Scientist: An aromatic phenylalanine sits on a helix of our target, the competence protein TfoX from Bacteroidota, where a minibinder is modelled against it.

The target sequence is MEELSKLPNIGKTLAEKLVLIGIENASQLRNTGTENVFIRLKTVDKDACINMLCAIEGAILGIRWHDLEKVRKEELKAFFRMTNIS

The starting binder is SSRERRLLIKEIILMLESLERFIRESVKPDEENEEILKEIQDVMRKVLSGEIGKVVEEVKKIFEKVLRRVGEEERKAVKRFERIIIQAARELR

Backbone model:
């Protein structure tokens, strides 16, 4: 199974947070899914941001988050706004 | 495990609180919105007390009402919220 740190967009800090919430490898990340992982992150990291949400999606797809399809990026932004209503 | 259950509860509460704030911010209060908010609060109370038995059914009814009141832009995000909450509630049972 591929280590998280070998995926695009996932640096050491994000990888450590993912391990903290029980996501230890690429297979677990893909099986859990982007939005689900992000919600888990929010329970332990109040500062989880849109860039982190996009980074998770890109890592699952094996691409840089800048290369996300525009429609999908807009979906993630809408999801993020729902989680961050103040 | 106890830790896993605590995380699931925190996920559900976080998402339901976010939904409450969304409803309050996005639509002027009316009797239907006030009823939806009361239903959300009741579900949160049940989740926190461990009364999980009918939470899935109650969440589905809440989201049916919410989906009728949101615009196109929010519809997919709201459906994703519902799916995640229901999955977490099923894992708690």
């Amino acid at each position: 199974m591929e280590e998280l740190s070998k995926l695009p967009n996932i640096g050491k800090t994000l990888a450590e947070k993912l391990v903290l919430i029980g996501i230890e490898n690429a297979s677990q990340l893909r099986n859990t899914g982007t939005e689900n992982v992000f919600i888990r992150l929010k329970t332990v990291d109040k500062d989880a941001c849109i860039n982190m949400l996009c980074a998770i999606e890109g890592a699952i797809l094996g691409i840089r988050w800048h290369d996300l399809e525009k429609v999908r990026k807009e979906e993630l932004k809408a999801f993020f706004r729902m989680t961050n209503i103040s | 495990s106890s830790r896993e259950r605590r995380l699931l509860i925190k996920e559900i509460i976080l998402m339901l609180e976010s939904l409450e704030r969304f409803i309050r911010e996005s639509v002027k209060p009316d009797e239907e919105n006030e009823e939806i908010l009361k239903e959300i609060q009741d579900v949160m109370r049940k989740v926190l007390s461990g009364e999980i038995g009918k939470v899935v059914e109650e969440v589905k009814k809440i989201f049916e009402k919410v989906l009728r009141r949101v615009g196109e832009e929010e519809r997919k995000a709201v459906k994703r919220f519902e799916r995640i909450i229901i999955q977490a509630a099923r894992e708690l049972r």

How do they meet?

Colleague: That phenylalanine is F79. Binder helix 4 lies against it and nearby A78 and M82, while helix 1 covers target I39, R40, K42 and T43. The structures are computed, not measured, as is every verdict on whether a substitution strengthens, weakens or maintains binding. Each mutant is built on and compared with the incumbent, the best design so far.

Scientist: What does E74Y do in binder helix 4?

Colleague: It is predicted to be advantageous and becomes the incumbent. The glutamate has no lasting target contact, whereas tyrosine lies against target A78, R81 and M82. Its ring probably helps by covering their nonpolar parts.

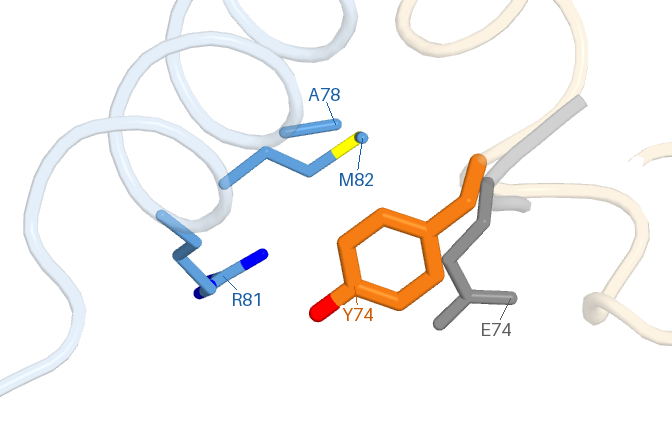
E74Y beside target A78, R81 and M82, with the old side chain gray, the new one orange and target residues blue. Each close-up shows one of several predicted models, with close polar atoms joined by dashes; only those that persist from model to model count as bonds in the text.

Scientist: And Y74W at the same position?

Colleague: Tryptophan is predicted to be tolerated, so tyrosine stays. The larger ring meets the same target A78, R81 and M82, while binder A77 loses touch with target F79. Extra aromatic area apparently adds little.

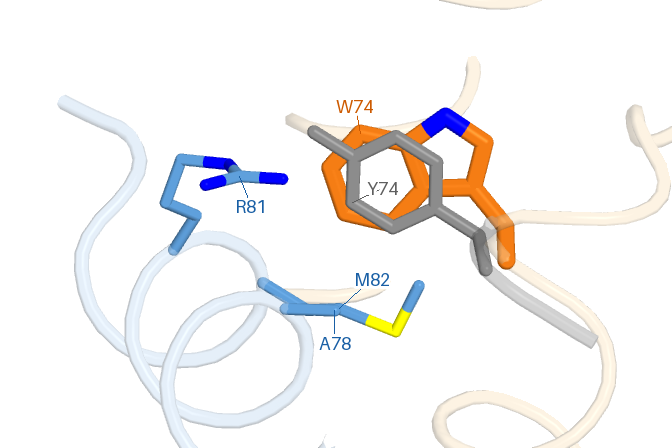
Y74W with target A78, R81 and M82.

Scientist: What about E11R with L14A in helix 1?

Colleague: The pair is predicted to be damaging. Binder E11 forms a salt bridge with target R40; arginine puts a like charge there instead. Alanine gives up leucine's contacts with target K42 and T43. Repulsion or lost packing could each contribute.

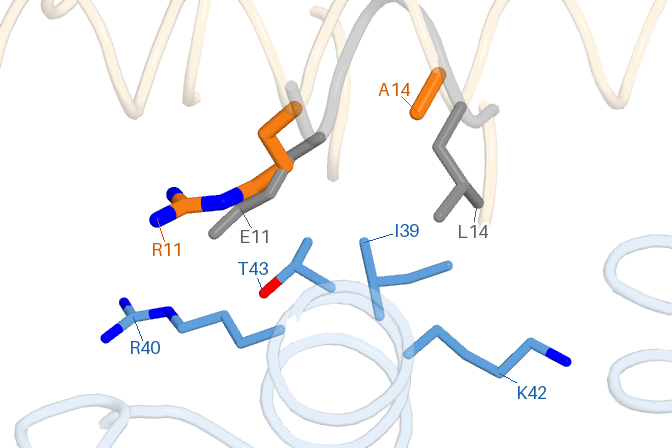
E11R and L14A with target I39, R40, K42 and T43.

Scientist: How does F81W fare in helix 4?

Colleague: It is predicted to be severely damaging. Binder F81 nestles against target F79, M82 and T83, and tryptophan keeps these while reaching I39. Contacts alone don't explain the loss, though the bulkier ring may fit poorly.

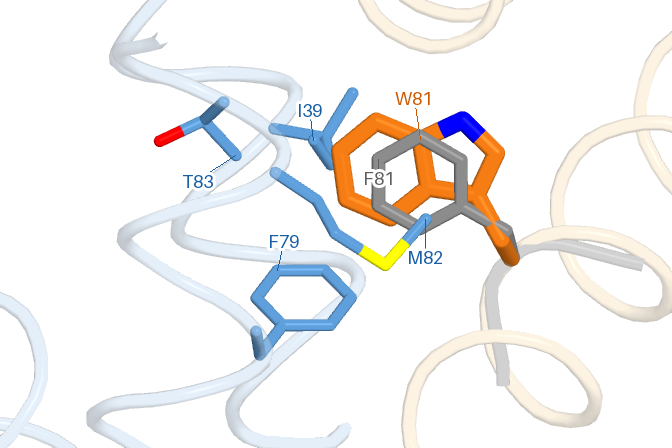
F81W with target I39, F79, M82 and T83.

Scientist: Take L7I with I84N.

Colleague: Together they are predicted to be very damaging. Binder L7 only grazes target T43, and isoleucine makes no lasting contact. Asparagine trades I84's packing against target E35, N36 and F79 for a hydrogen bond to N36. Losing nonpolar cover on F79 is a plausible cause, but neither substitution is isolated.

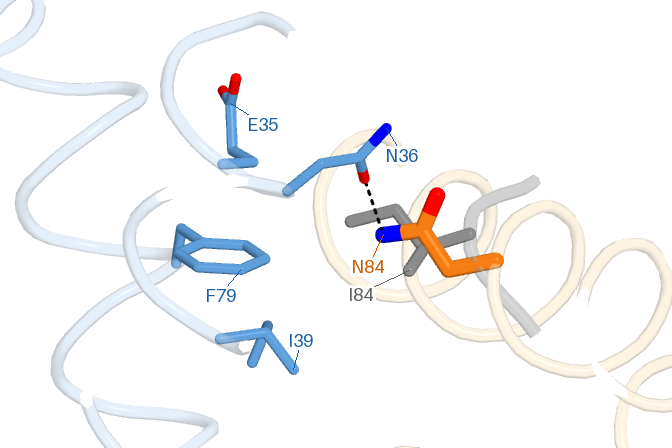
I84N with target E35, N36, I39 and F79.

Scientist: What follows from L14K and K76A?

Colleague: This mutant is predicted to be severely damaging. Binder L14 rests on target K42 and T43, whereas lysine merely brushes the like-charged K42. Alanine at 76 still touches target E75 but cannot form the salt bridge. Binder E11 also loses its bridge to target R40, so the cost may be spread.

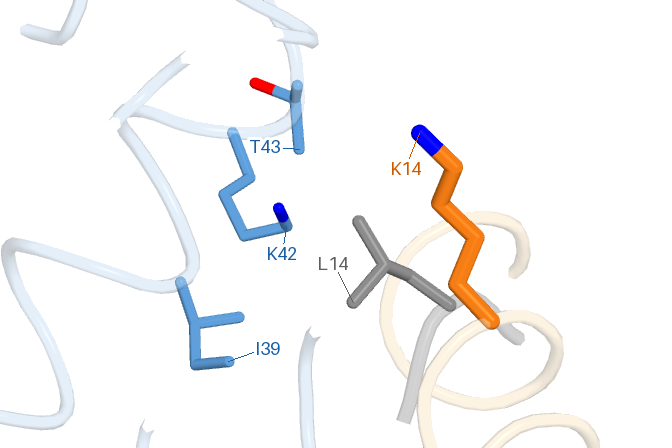
L14K with target I39, K42 and T43.

Scientist: And K10T combined with A77L?

Colleague: The combination is predicted to be highly damaging. Threonine keeps binder K10's contact with target T43, and leucine adds target M82 to alanine's A78 and F79. Yet binder E11 comes away from target R40, and L14 from T43. Perhaps leucine wedges the helices apart, though threonine, a weaker helix former, could share responsibility.

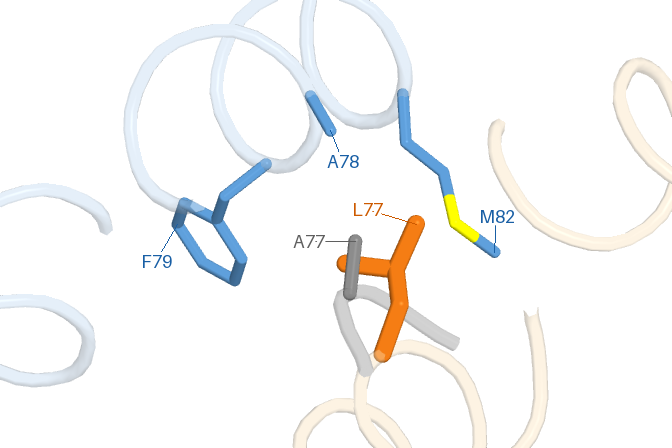
A77L with target A78, F79 and M82.

Scientist: What does E73F do?

Colleague: Phenylalanine is predicted to be tolerated, and the incumbent stands. Binder E73 only skims target A78; the ring settles against A78 and R81. Binder Y74 already covers both, which may limit the benefit.

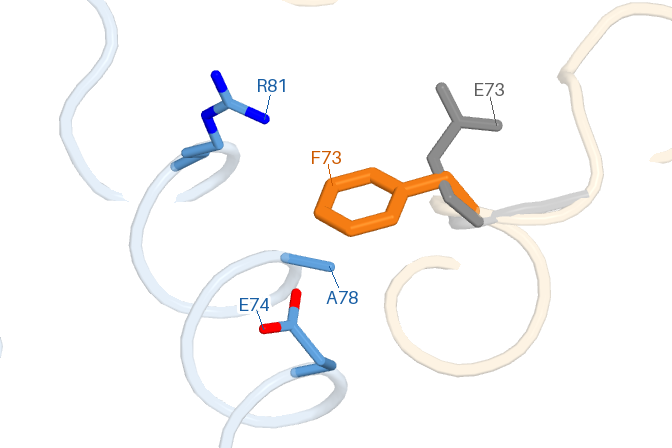
E73F with target E74, A78 and R81.

Scientist: How about E11M with S18G in helix 1?

Colleague: This pair is predicted to be advantageous, and both substitutions join the incumbent. Methionine gives up the salt bridge to target R40 but lies along I39, R40 and T43, while binder L7 settles onto T43. Glycine loses serine's contact with target T83 and just grazes M82. Better nonpolar packing or the room glycine leaves could be responsible.

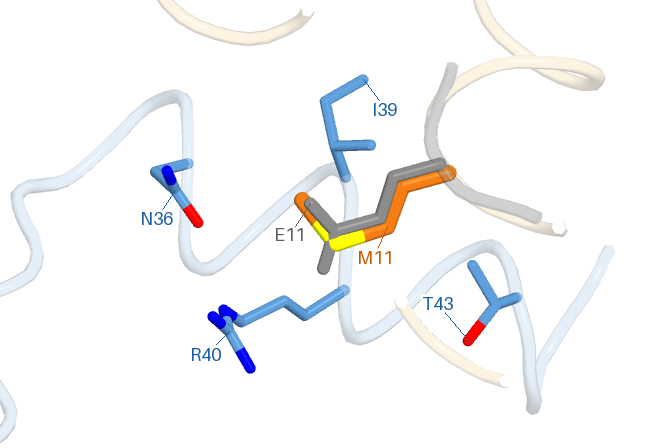
E11M with target N36, I39, R40 and T43.

Scientist: What happens with R21Q?

Colleague: It is predicted to be tolerated, without displacing the incumbent. Binder R21 hardly reaches target I85; glutamine rests against it and hydrogen-bonds to S86, including its backbone. Bonds at the target's tail may gain little because water competes for them.

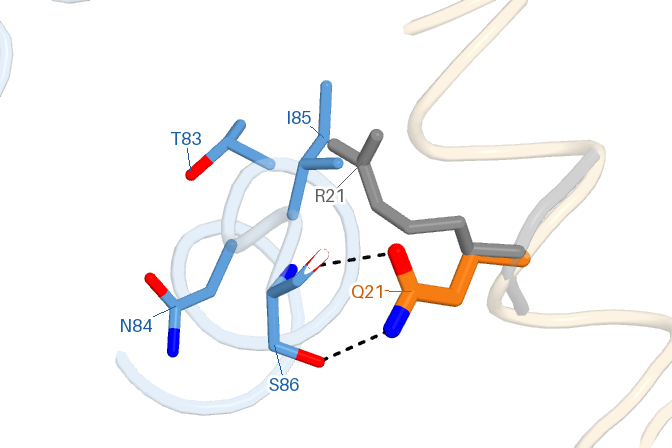
R21Q with target T83, N84, I85 and S86.

Scientist: And L14I?

Colleague: Isoleucine is predicted to be tolerated, so leucine remains. Both contact target K42 and T43, while binder L7 shifts from T43 to I21. Either branched hydrocarbon seems to suit this spot.

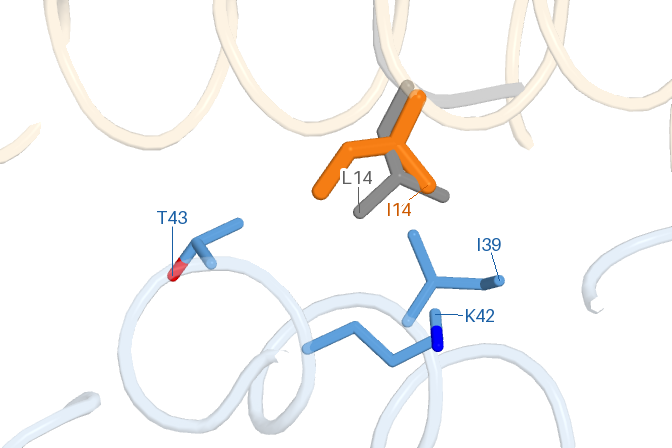
L14I with target I39, K42 and T43.

Scientist: What about K76L in helix 4?

Colleague: This substitution is predicted to be tolerated and is not carried forward. Leucine keeps lysine's contact with target E75 without the salt bridge. That bridge therefore looks dispensable, at least when a sizeable side chain remains.

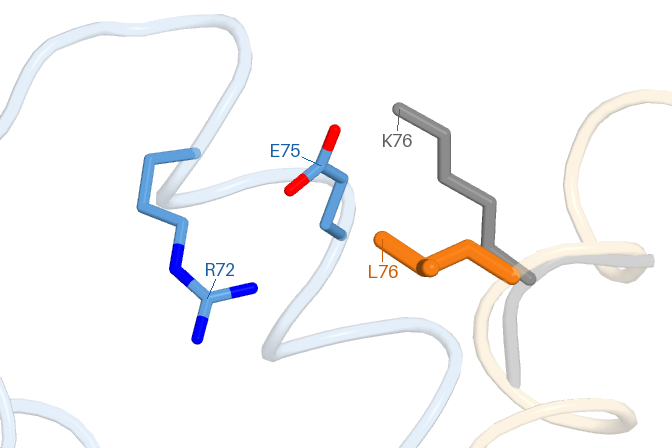
K76L with target R72 and E75.

Scientist: How does S26N fare?

Colleague: Asparagine is predicted to be tolerated, leaving the incumbent in place. Binder S26 has no persistent target contact, and its replacement only brushes target R81. This part of helix 1 seems peripheral.

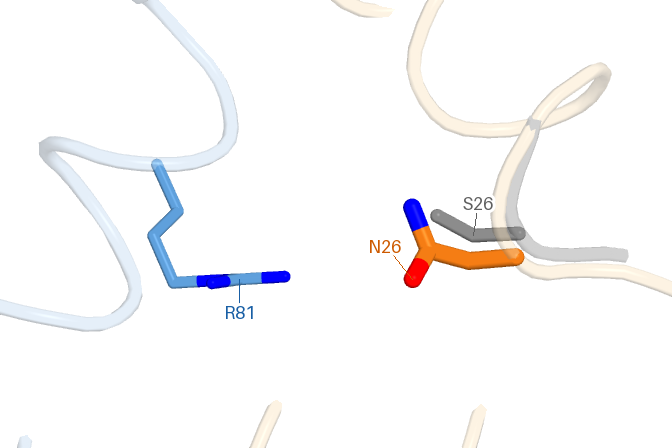
S26N with target R81.

Scientist: Consider E25K with A77R.

Colleague: They are predicted to be severely damaging. The mutant cannot be placed reliably on the target, so its contacts are unknown. Binder E25 has no lasting contact in the incumbent, whereas A77 sits against target A78 and F79. A long, charged arginine may not fit there, although the charge reversal at 25 could also matter.

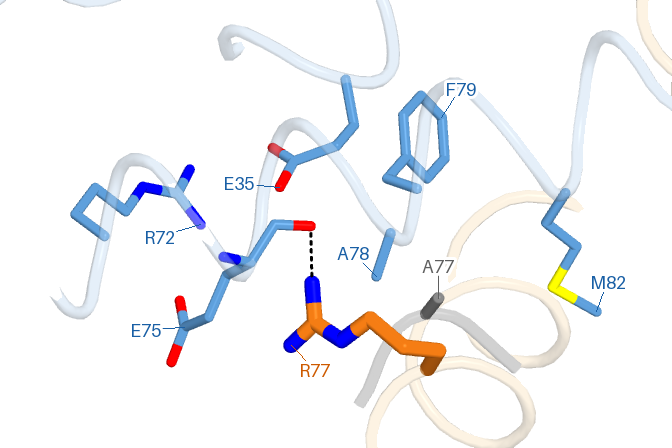
A77R with target E35, R72, E75, A78, F79 and M82.

Scientist: What do L7M and L14I do together?

Colleague: Both together are predicted to be tolerated, and neither is kept. Methionine retains binder L7's contacts with target R40 and T43 and extends to I21. Isoleucine again matches leucine against target K42 and T43. The longer reach brings no evident gain.

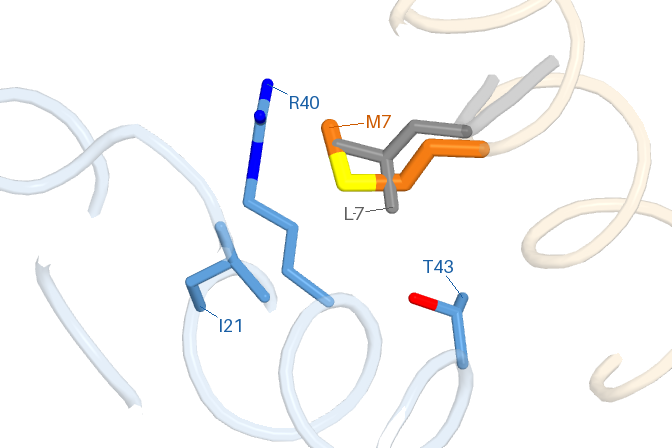
L7M with target I21, R40 and T43.

Scientist: And M15L in helix 1?

Colleague: Leucine is predicted to be tolerated; methionine stays. Either lies against target I39, suggesting that nonpolar character matters more than exact shape. Binder L7 loses target T43, and A77 loses A78, at no clear cost.

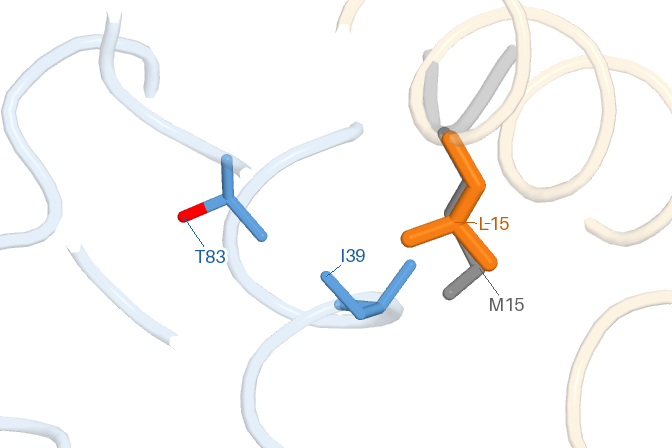
M15L with target I39 and T83.

Scientist: What does F81M do?

Colleague: The substitution is predicted to be tolerated, with the incumbent unchanged. Methionine keeps phenylalanine's contacts with target F79, M82 and T83. Set beside tryptophan, this suggests the position needs a nonpolar side chain of limited bulk, not necessarily a ring.

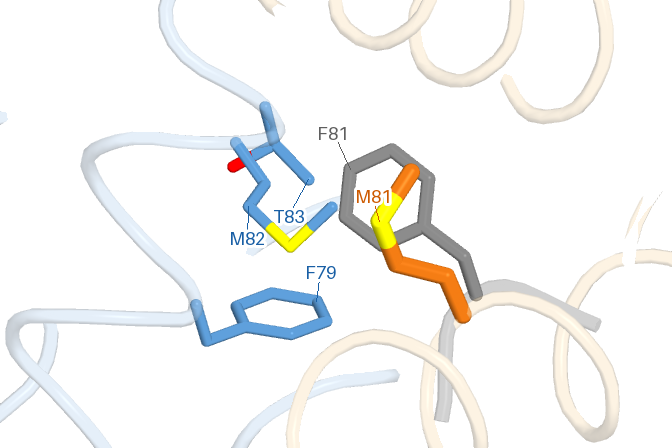
F81M with target F79, M82 and T83.

Scientist: How about M11T with Y74M?

Colleague: That mutant is predicted to be damaging. Threonine at 11 keeps target I39 but loses R40 and T43. Methionine at 74 keeps target A78 and M82 but loses R81, which tyrosine both lies against and hydrogen-bonds to in the incumbent. Either retreat from an arginine could explain it.

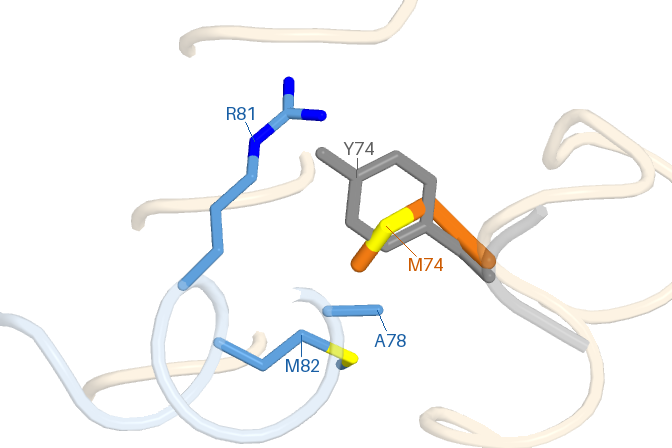
Y74M with target A78, R81 and M82.

Scientist: Which design comes out best overall?

Colleague: The incumbent carrying E74Y, E11M and S18G, which is predicted to bind far better than the start.

Its sequence is SSRERRLLIKMIILMLEGLERFIRESVKPDEENEEILKEIQDVMRKVLSGEIGKVVEEVKKIFEKVLRRVGEEYRKAVKRFERIIIQAARELR

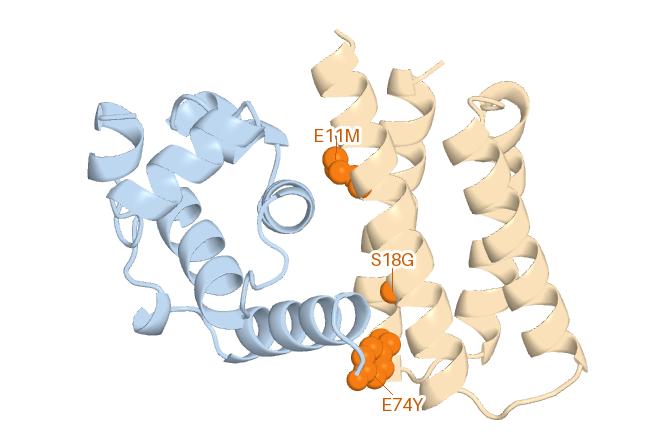
The final complex, with the target pale blue, the binder pale orange and side chains that differ from the start as orange spheres.

Scientist: So what does this target want from a binder?

Colleague: The predictions favor close nonpolar packing from both helices. In helix 4, they favor an aromatic at 74 over target A78, R81 and M82, and phenylalanine or methionine at 81 against F79, M82 and T83. Alanine at 77 and isoleucine at 84 flank target F79 and seem worth keeping, though that evidence comes from paired substitutions. Binder R80 also lies on F79 and forms a salt bridge with E35, but is never varied.

In helix 1, they favor methionine at 11, accompanied by glycine at 18, with leucine or methionine at 7 and 15 and leucine or isoleucine at 14. Together, 7, 11, 14 and 15 cover target I39, R40, K42 and T43.

They disfavor tryptophan at 81 and, less certainly, bulk at 77, a polar residue at 84, alanine at 14, and positive charge facing target R40 or K42. Added contacts from binder positions 21, 26 and 73 bring no predicted gain.